# Mutations in a minibinder against holo-[acyl-carrier-protein] synthase

The target is holo-[acyl-carrier-protein] synthase from Actinomycetes.

Target sequence: MIVGLGVDVVDLARFERAVARTPRLRERLFAEGERLLPARSLAARFAAKEALIKALGDAEDVHWVDMVIESEANGNPSFAIDGPLAALLARRGIDAVHVSMSHDAGVAVATVVAERLP

Starting binder sequence: NDDDDDAAGGRGTITQIIKSRGKILVYVRIDVTRETDTITITASETVIAKLSLDDFTDDGLLRQRATANVKANEPAVVTFRRPQ

Here is the predicted structure of the unmutated complex.
Amino acid sequence: MIVGLGVDVVDLARFERAVARTPRLRERLFAEGERLLPARSLAARFAAKEALIKALGDAEDVHWVDMVIESEANGNPSFAIDGPLAALLARRGIDAVHVSMSHDAGVAVATVVAERLP
Amino acid sequence: NDDDDDAAGGRGTITQIIKSRGKILVYVRIDVTRETDTITITASETVIAKLSLDDFTDDGLLRQRATANVKANEPAVVTFRRPQ
């Protein structure tokens, strides 16, 4: 059953300016393996991480860099389930987290679903 | 497709589908129109959000809360509302 849902939107132009003006923002928001992606990909991941926080309601001790997004072999995004994130999901009885990200018309949109499986 | 997606202004369509165990959990389809500093989000020809740049943080995150209604055998409908 669905136990959490988050949807978020990022303005690409504003995000790109923020990253350009504040280099430490990349380090605050993204793990080392994510940081070299194009700005539009980073904007989508920023939206996805915020959507995850909203799906959880309270991220507790999980920080931006703990919410690592990976690309599966088919190109689909997923959250790496390890570290503080894995511990939080276990505490909440959340068995699966799903994410979708895309961008168009100057915005990035992400949706995250948290499930408890039978 | 990257070539027209990042242009300031214009129109776009965003479709997101999340499936689990052969079922659709969430289906989001929105049309986005960007004119000047206003972003209009439309679902099925109905405006469901009208955003200004002031609705975003300096880092570009939307401050409005988005929610979705999930019903059996139906796509989820996303709505936007201001935080309380």

All structures and effects described here are computed predictions that have not been verified by experiment.

## The first strand and nearby loops

Upon mutation of binder Thr13 to Ile, the complex is predicted to form less readily than with the starting sequence, which serves as the template. Thr13, in strand 1, makes a backbone hydrogen bond with target Asp104, whereas the mutant cannot be placed reliably. A hydrophobic group may be a poor neighbour for this acidic residue, and Thr13 stays.

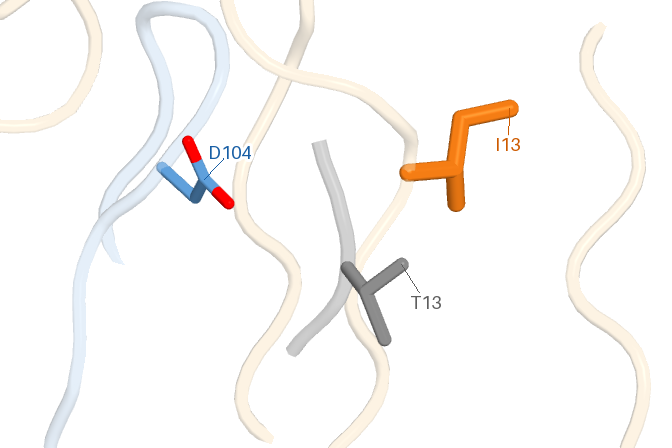
Binder Thr13 to Ile is overlaid on the template near target Asp104, with the old side chain gray, the new one orange and the target's residues blue. These views use one predicted model apiece and draw its polar contacts as dashes; the description keeps to bonds found in a majority of the models.

If we introduce Thr15 to Asn and Gln16 to Trp in strand 1, we see looser predicted binding. Binder Thr15 only grazes target Ser102, but Gln16 rests against target Ser100 and Val109 and hydrogen bonds to Ser102, Thr111 and the backbone of Val109 and Thr111. A bulky indole is unlikely to reproduce that network, although either mutation could be responsible. The design has no dependable pose and is dropped.

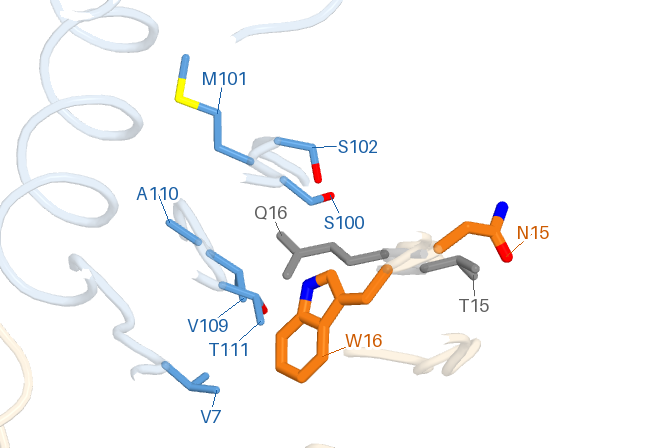
Binder Thr15 to Asn and Gln16 to Trp are shown with target Ser100, Ser102, Val109 and Thr111.

The Glu35 to Lys change seems to do little to predicted binding. Neither residue makes lasting contact with the target from this binder loop, which probably explains why a charge reversal is tolerated. The template keeps Glu35.

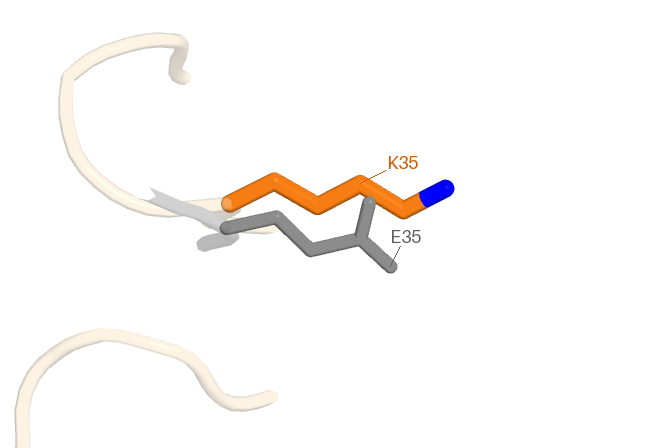
Binder Glu35 to Lys is shown, with no target residue near enough to draw.

Upon mutation of Arg21 to Asn in a binder loop and Val77 to Thr in strand 6, the modelled complex forms about as readily. The salt bridge from Arg21 to target Glu115 disappears, while position 77 has no stable contact before or after. The binder shifts: its Asp55 pairs with target Arg14, its Phe56 gains target Ala18 but loses Val9, and its Asp54 approaches the like charge of target Glu50. Gains and losses may roughly cancel, and neither mutation is retained.

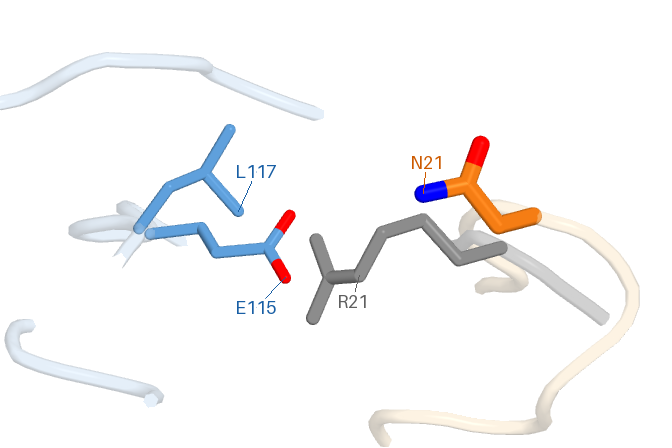
Binder Arg21 to Asn is shown with target Glu115 and Leu117.

## The third strand and the loop beyond it

If we introduce Ile39 to His, we can expect looser binding. Binder Ile39, in strand 3, only brushes target Asp11 and Val107, so direct contacts explain little. The mutant's placement is uncertain, perhaps because a polar ring supports the binder's sheet less well than isoleucine. The template is unchanged.

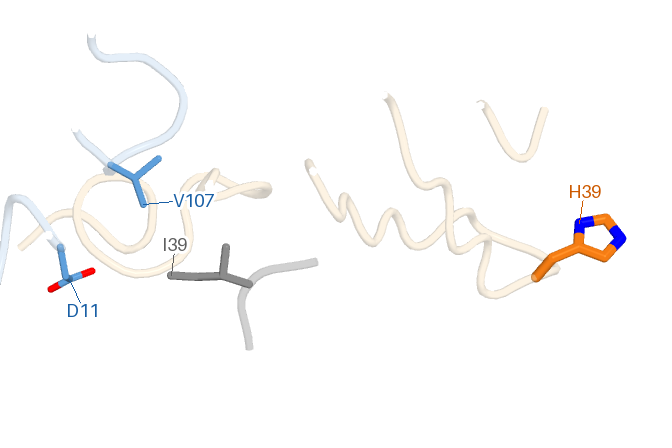
Binder Ile39 to His is overlaid on the template near target Asp11 and Val107.

The Glu45 to Asp change seems to help predicted binding. It shortens a side chain in a binder loop while preserving the charge. Neither residue holds a contact with the target here, and elsewhere binder Ile18 loses its packing against target Val99, so the contacts do not explain the gain. This design becomes the template.

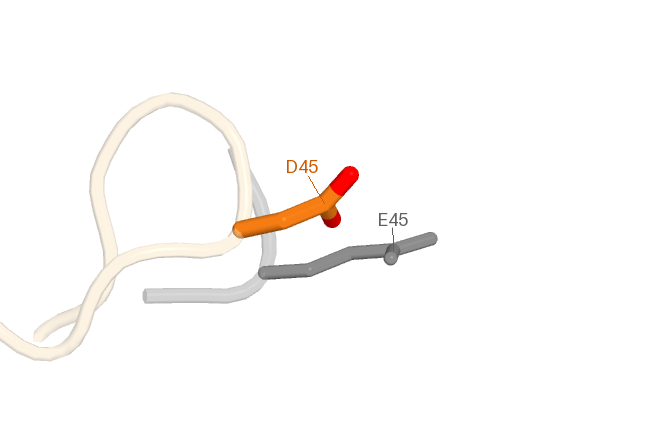
Binder Glu45 to Asp is shown, with no target residue near enough to draw.

## Along the target's sheet

Upon mutation of binder Lys19 to Pro, the complex is predicted to form far less readily. Lys19 has only marginal contact with target His98, and the mutant finds no reliable position. Proline lacks an amide hydrogen and restricts the backbone, so distortion of strand 1 is a plausible cause. Lys19 stays.

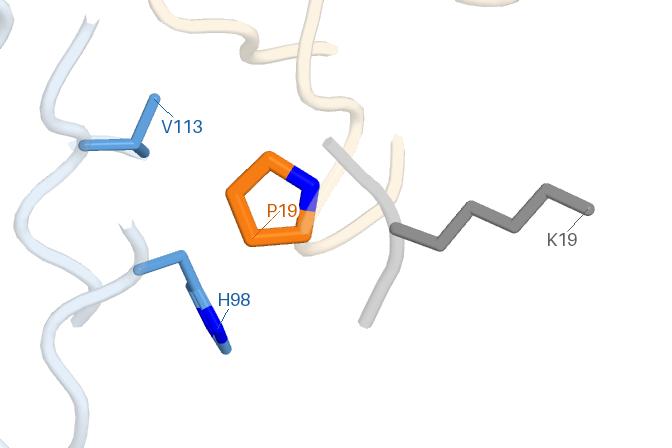
Binder Lys19 to Pro is overlaid on the template near target His98 and Val113.

If we introduce Arg65 to Lys and Ala68 to Leu in strand 5, we see much looser modelled binding. Binder Arg65 has no persistent target contact, while Ala68 sits against target Leu5. Leucine may overfill that space, but the mutant's pose is unresolved and the two effects cannot be separated. Both mutations are discarded.

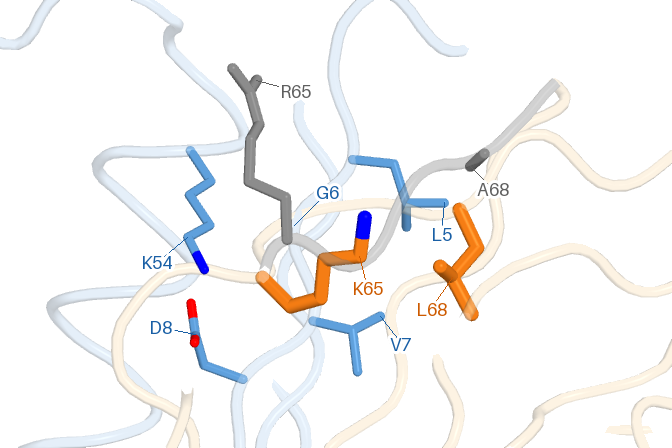
Binder Arg65 to Lys and Ala68 to Leu are overlaid on the template near target Leu5, Val7, Asp8 and Lys54.

The Arg11 to Phe change seems to hurt predicted binding badly. Binder Arg11 lies in a loop that just reaches target Asp104 and Ala105, and these faint contacts hardly account for so large an effect. An aromatic ring may suit the acidic surroundings less well than a flexible cation. The design cannot be placed with confidence and is set aside.

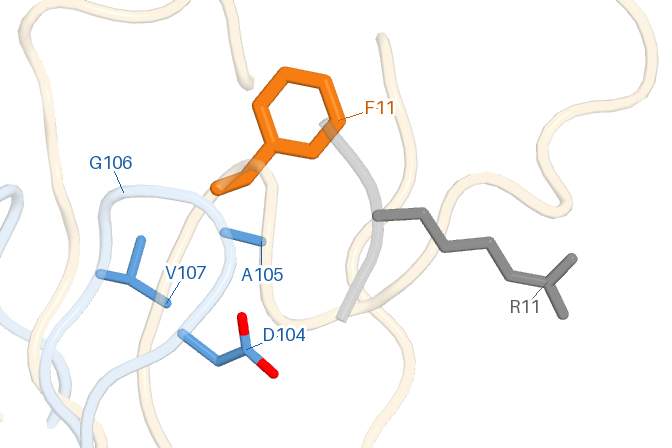
Binder Arg11 to Phe is overlaid on the template near target Asp104, Ala105 and Val107.

Upon mutation of binder Gln16 to Thr, the computed complex forms less readily. Threonine packs against target Ser100 and Thr111 but loses glutamine's hydrogen bonds to Ser102, Thr111 and the Val109 backbone. Farther away, binder Val70 and Val78 lose contact with target Ile2 and Val7, respectively. This single mutation suggests that the reach and amide group of glutamine matter, and the template keeps it.

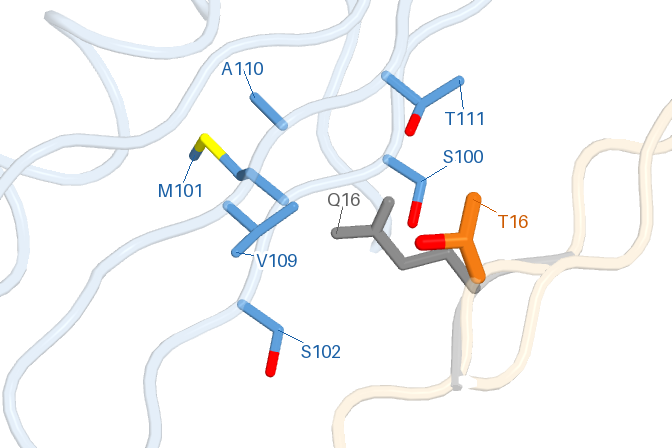
Binder Gln16 to Thr is shown with target Ser100, Ser102, Val109 and Thr111.

If we introduce Ile14 to Gln and Ile18 to Asn in strand 1, we can expect far looser binding. In the template, Ile14 lies against target Ser102 and Val109, and Ile18 covers target His98, Ser100, Thr111 and Val113. Polar amides probably replace this packing poorly, though the share of each is unknown. No trustworthy pose emerges, and both isoleucines stay.

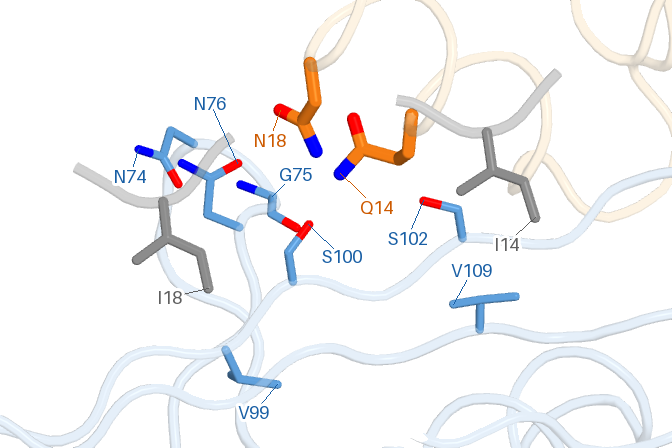
Binder Ile14 to Gln and Ile18 to Asn are overlaid on the template near target Val99, Ser100, Ser102 and Val109.

The Thr15 to Ile change seems to hurt greatly in the prediction. The slight contact between binder Thr15 and target Ser102 does not explain this, and the mutant's position is uncertain. With the earlier design containing Asn15, the result is compatible with a preference for a side chain that is both polar and beta-branched. Thr15 is retained.

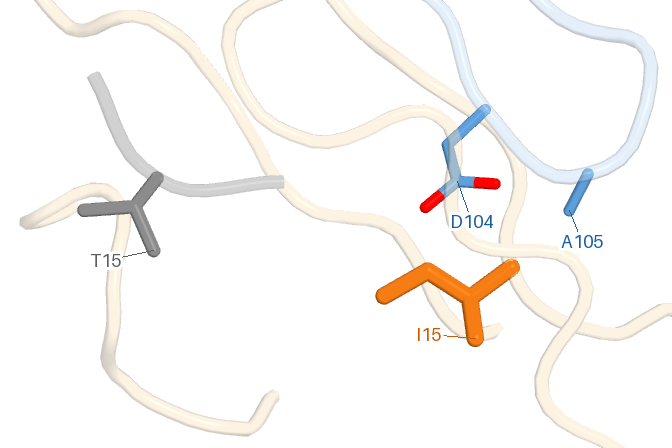
Binder Thr15 to Ile is overlaid on the template near target Asp104 and Ala105.

Upon mutation of binder Ile18 to Val and Ala66 to Ser, the complex is predicted to form much less readily. Valine offers less surface to the target patch around His98 and Val113, and serine adds a hydroxyl where strand 5 meets target Val7. Either could weaken nonpolar packing. The design lacks a well-defined pose and is not carried forward.

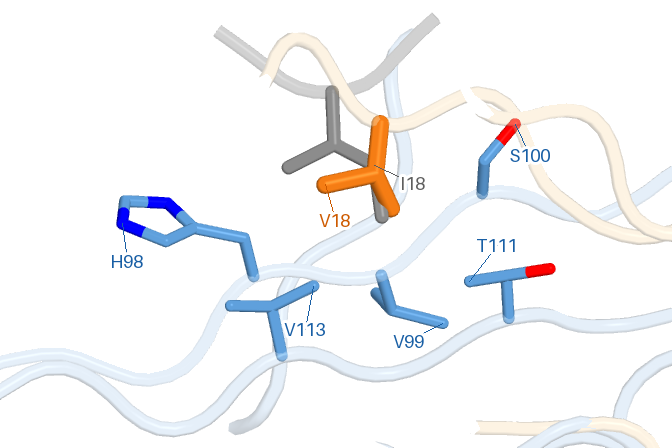
Binder Ile18 to Val is overlaid on the template near target His98, Val99, Ser100, Thr111 and Val113.

## The target's Ala105 loop and neighbouring strands

If we introduce Arg34 to Val in a binder loop, we see looser predicted binding. The salt bridge to target Asp11 is lost, and valine makes no lasting contact in its place. The binder shifts, pairing its Arg65 with target Glu50 but losing the backbone hydrogen bonds from its Thr13 to target Asp104 and its Gly60 to target Asp11. Arg34 may help anchor the template's pose, and it stays.

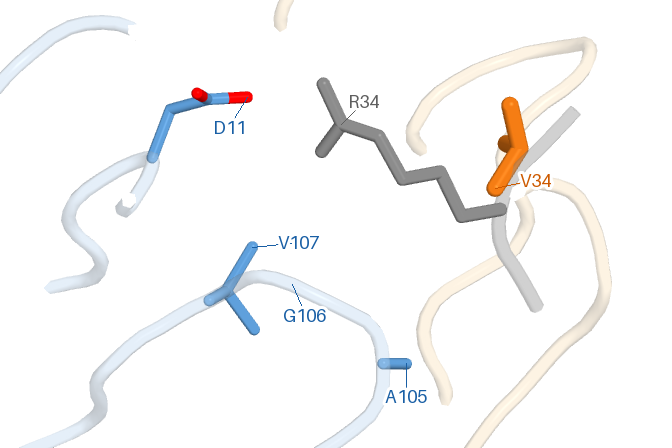
Binder Arg34 to Val is shown with target Asp11, Ala105 and Val107.

The combined Val32 to Ile and Leu62 to Phe change seems to help predicted binding greatly. In binder strand 2, Ile32 meets target Ala105 and Val107 as valine does. In strand 5, Leu62 packs against target Val9 and pairs with its backbone, whereas Phe62 has no stable target contact.

The binder also moves. Its Gln16 gains a hydrogen bond to the backbone of target Ser100 and contact with Ala110, and its Val26 reaches target Leu5. It gives up the links from its Thr13, Ile14 and Arg34 to target Asp104, Val109 and Asp11, respectively. The benefit probably comes from this new seating, and neither mutation can be credited alone. This design becomes the template.

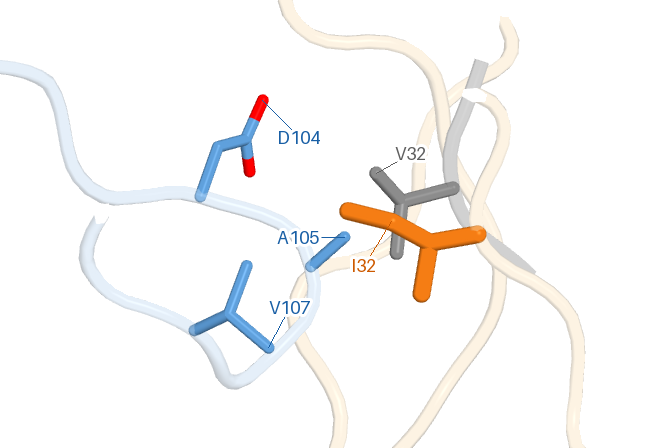
Binder Val32 to Ile is shown with target Asp104, Ala105 and Val107.

Upon mutation of binder Gln16 to Asn and Ala49 to Tyr, the modelled complex forms far less readily. Asparagine keeps the amide but may be too short to span target Ser100, Ser102, Val109 and Thr111. Tyrosine may also crowd target Leu5, which Ala49 touches from strand 4. The mutant has no reliable pose, the causes remain entangled, and the template stands.

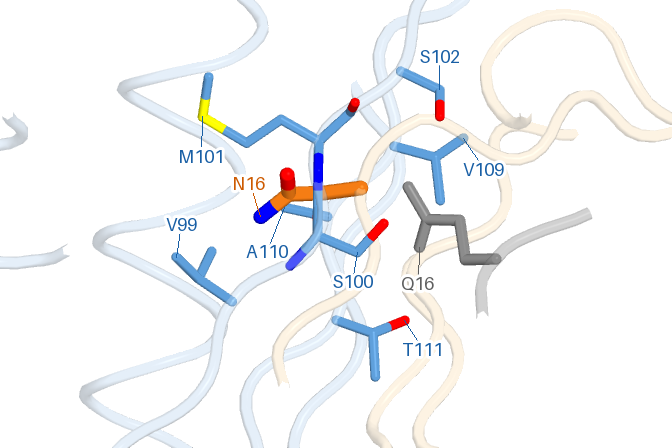
Binder Gln16 to Asn is overlaid on the template near target Ser100, Ser102, Val109 and Thr111.

## The whole interface

The best design carries Val32 to Ile, Glu45 to Asp and Leu62 to Phe. It is predicted to bind far better than the starting binder, with a confidently modelled interface.

Final binder sequence: NDDDDDAAGGRGTITQIIKSRGKILVYVRIDITRETDTITITASDTVIAKLSLDDFTDDGLFRQRATANVKANEPAVVTFRRPQ

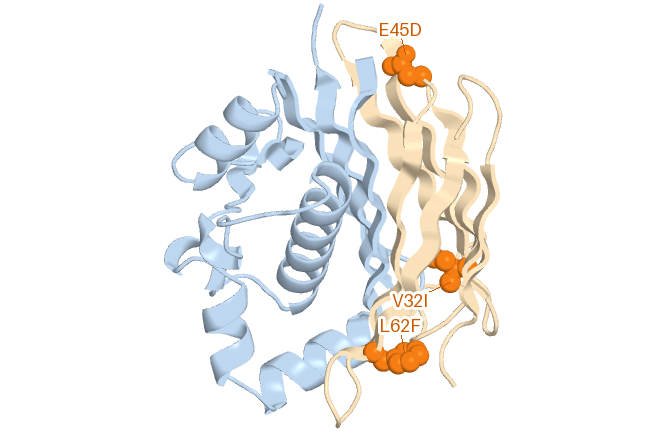
The final complex is shown with the target pale blue, the binder pale orange and the side chains that differ from the start as orange spheres.

The predictions favor a binder that covers the target's sheet with aliphatic side chains around a polar anchor. The anchor is binder Gln16, whose long amide side chain hydrogen bonds to target Ser102, Thr111 and nearby backbone. Around it, binder Ile18 covers the target patch including His98 and Val113, and Ile14 meets target Asp104. Binder Val26, Val28, Ile30 and Ile32 form a row across target Val113, Thr111, Val109 and Val107.

The favored pose also extends the target's sheet. Binder Lys50, Ser52 and Asp54 in strand 4 pair with the target backbone from Leu5 to Asp11, part of which binder Gly60 and Leu62 occupy in the starting design. Binder Val47, Ala49, Leu51 and Leu53 supply nonpolar contact along target Ile2, Leu5, Val7 and Val9, and binder Asp45 now reaches target Met1 and Ile2. The aromatic ring of binder Phe56 lies against the target's helices at Phe15, Ala18, Leu25 and Phe46. Salt bridges join binder Asp55, Asp58, Arg63 and Arg82 to target Arg14, Arg21, Glu50 and Asp11, respectively, although binder Asp54 remains close to the like charges of target Asp8 and Glu50.

On the binder, the predictions disfavor proline at position 19, the hydrophobic replacements tried at 11, 13 and 15, histidine at 39 and a shorter side chain at 16. Removing Arg34 is unfavorable in the pose where it pairs with target Asp11. Less certainly, because the evidence comes from paired mutations, they favor keeping isoleucine at 14 and 18 and a small nonpolar residue at 49, 66 and 68.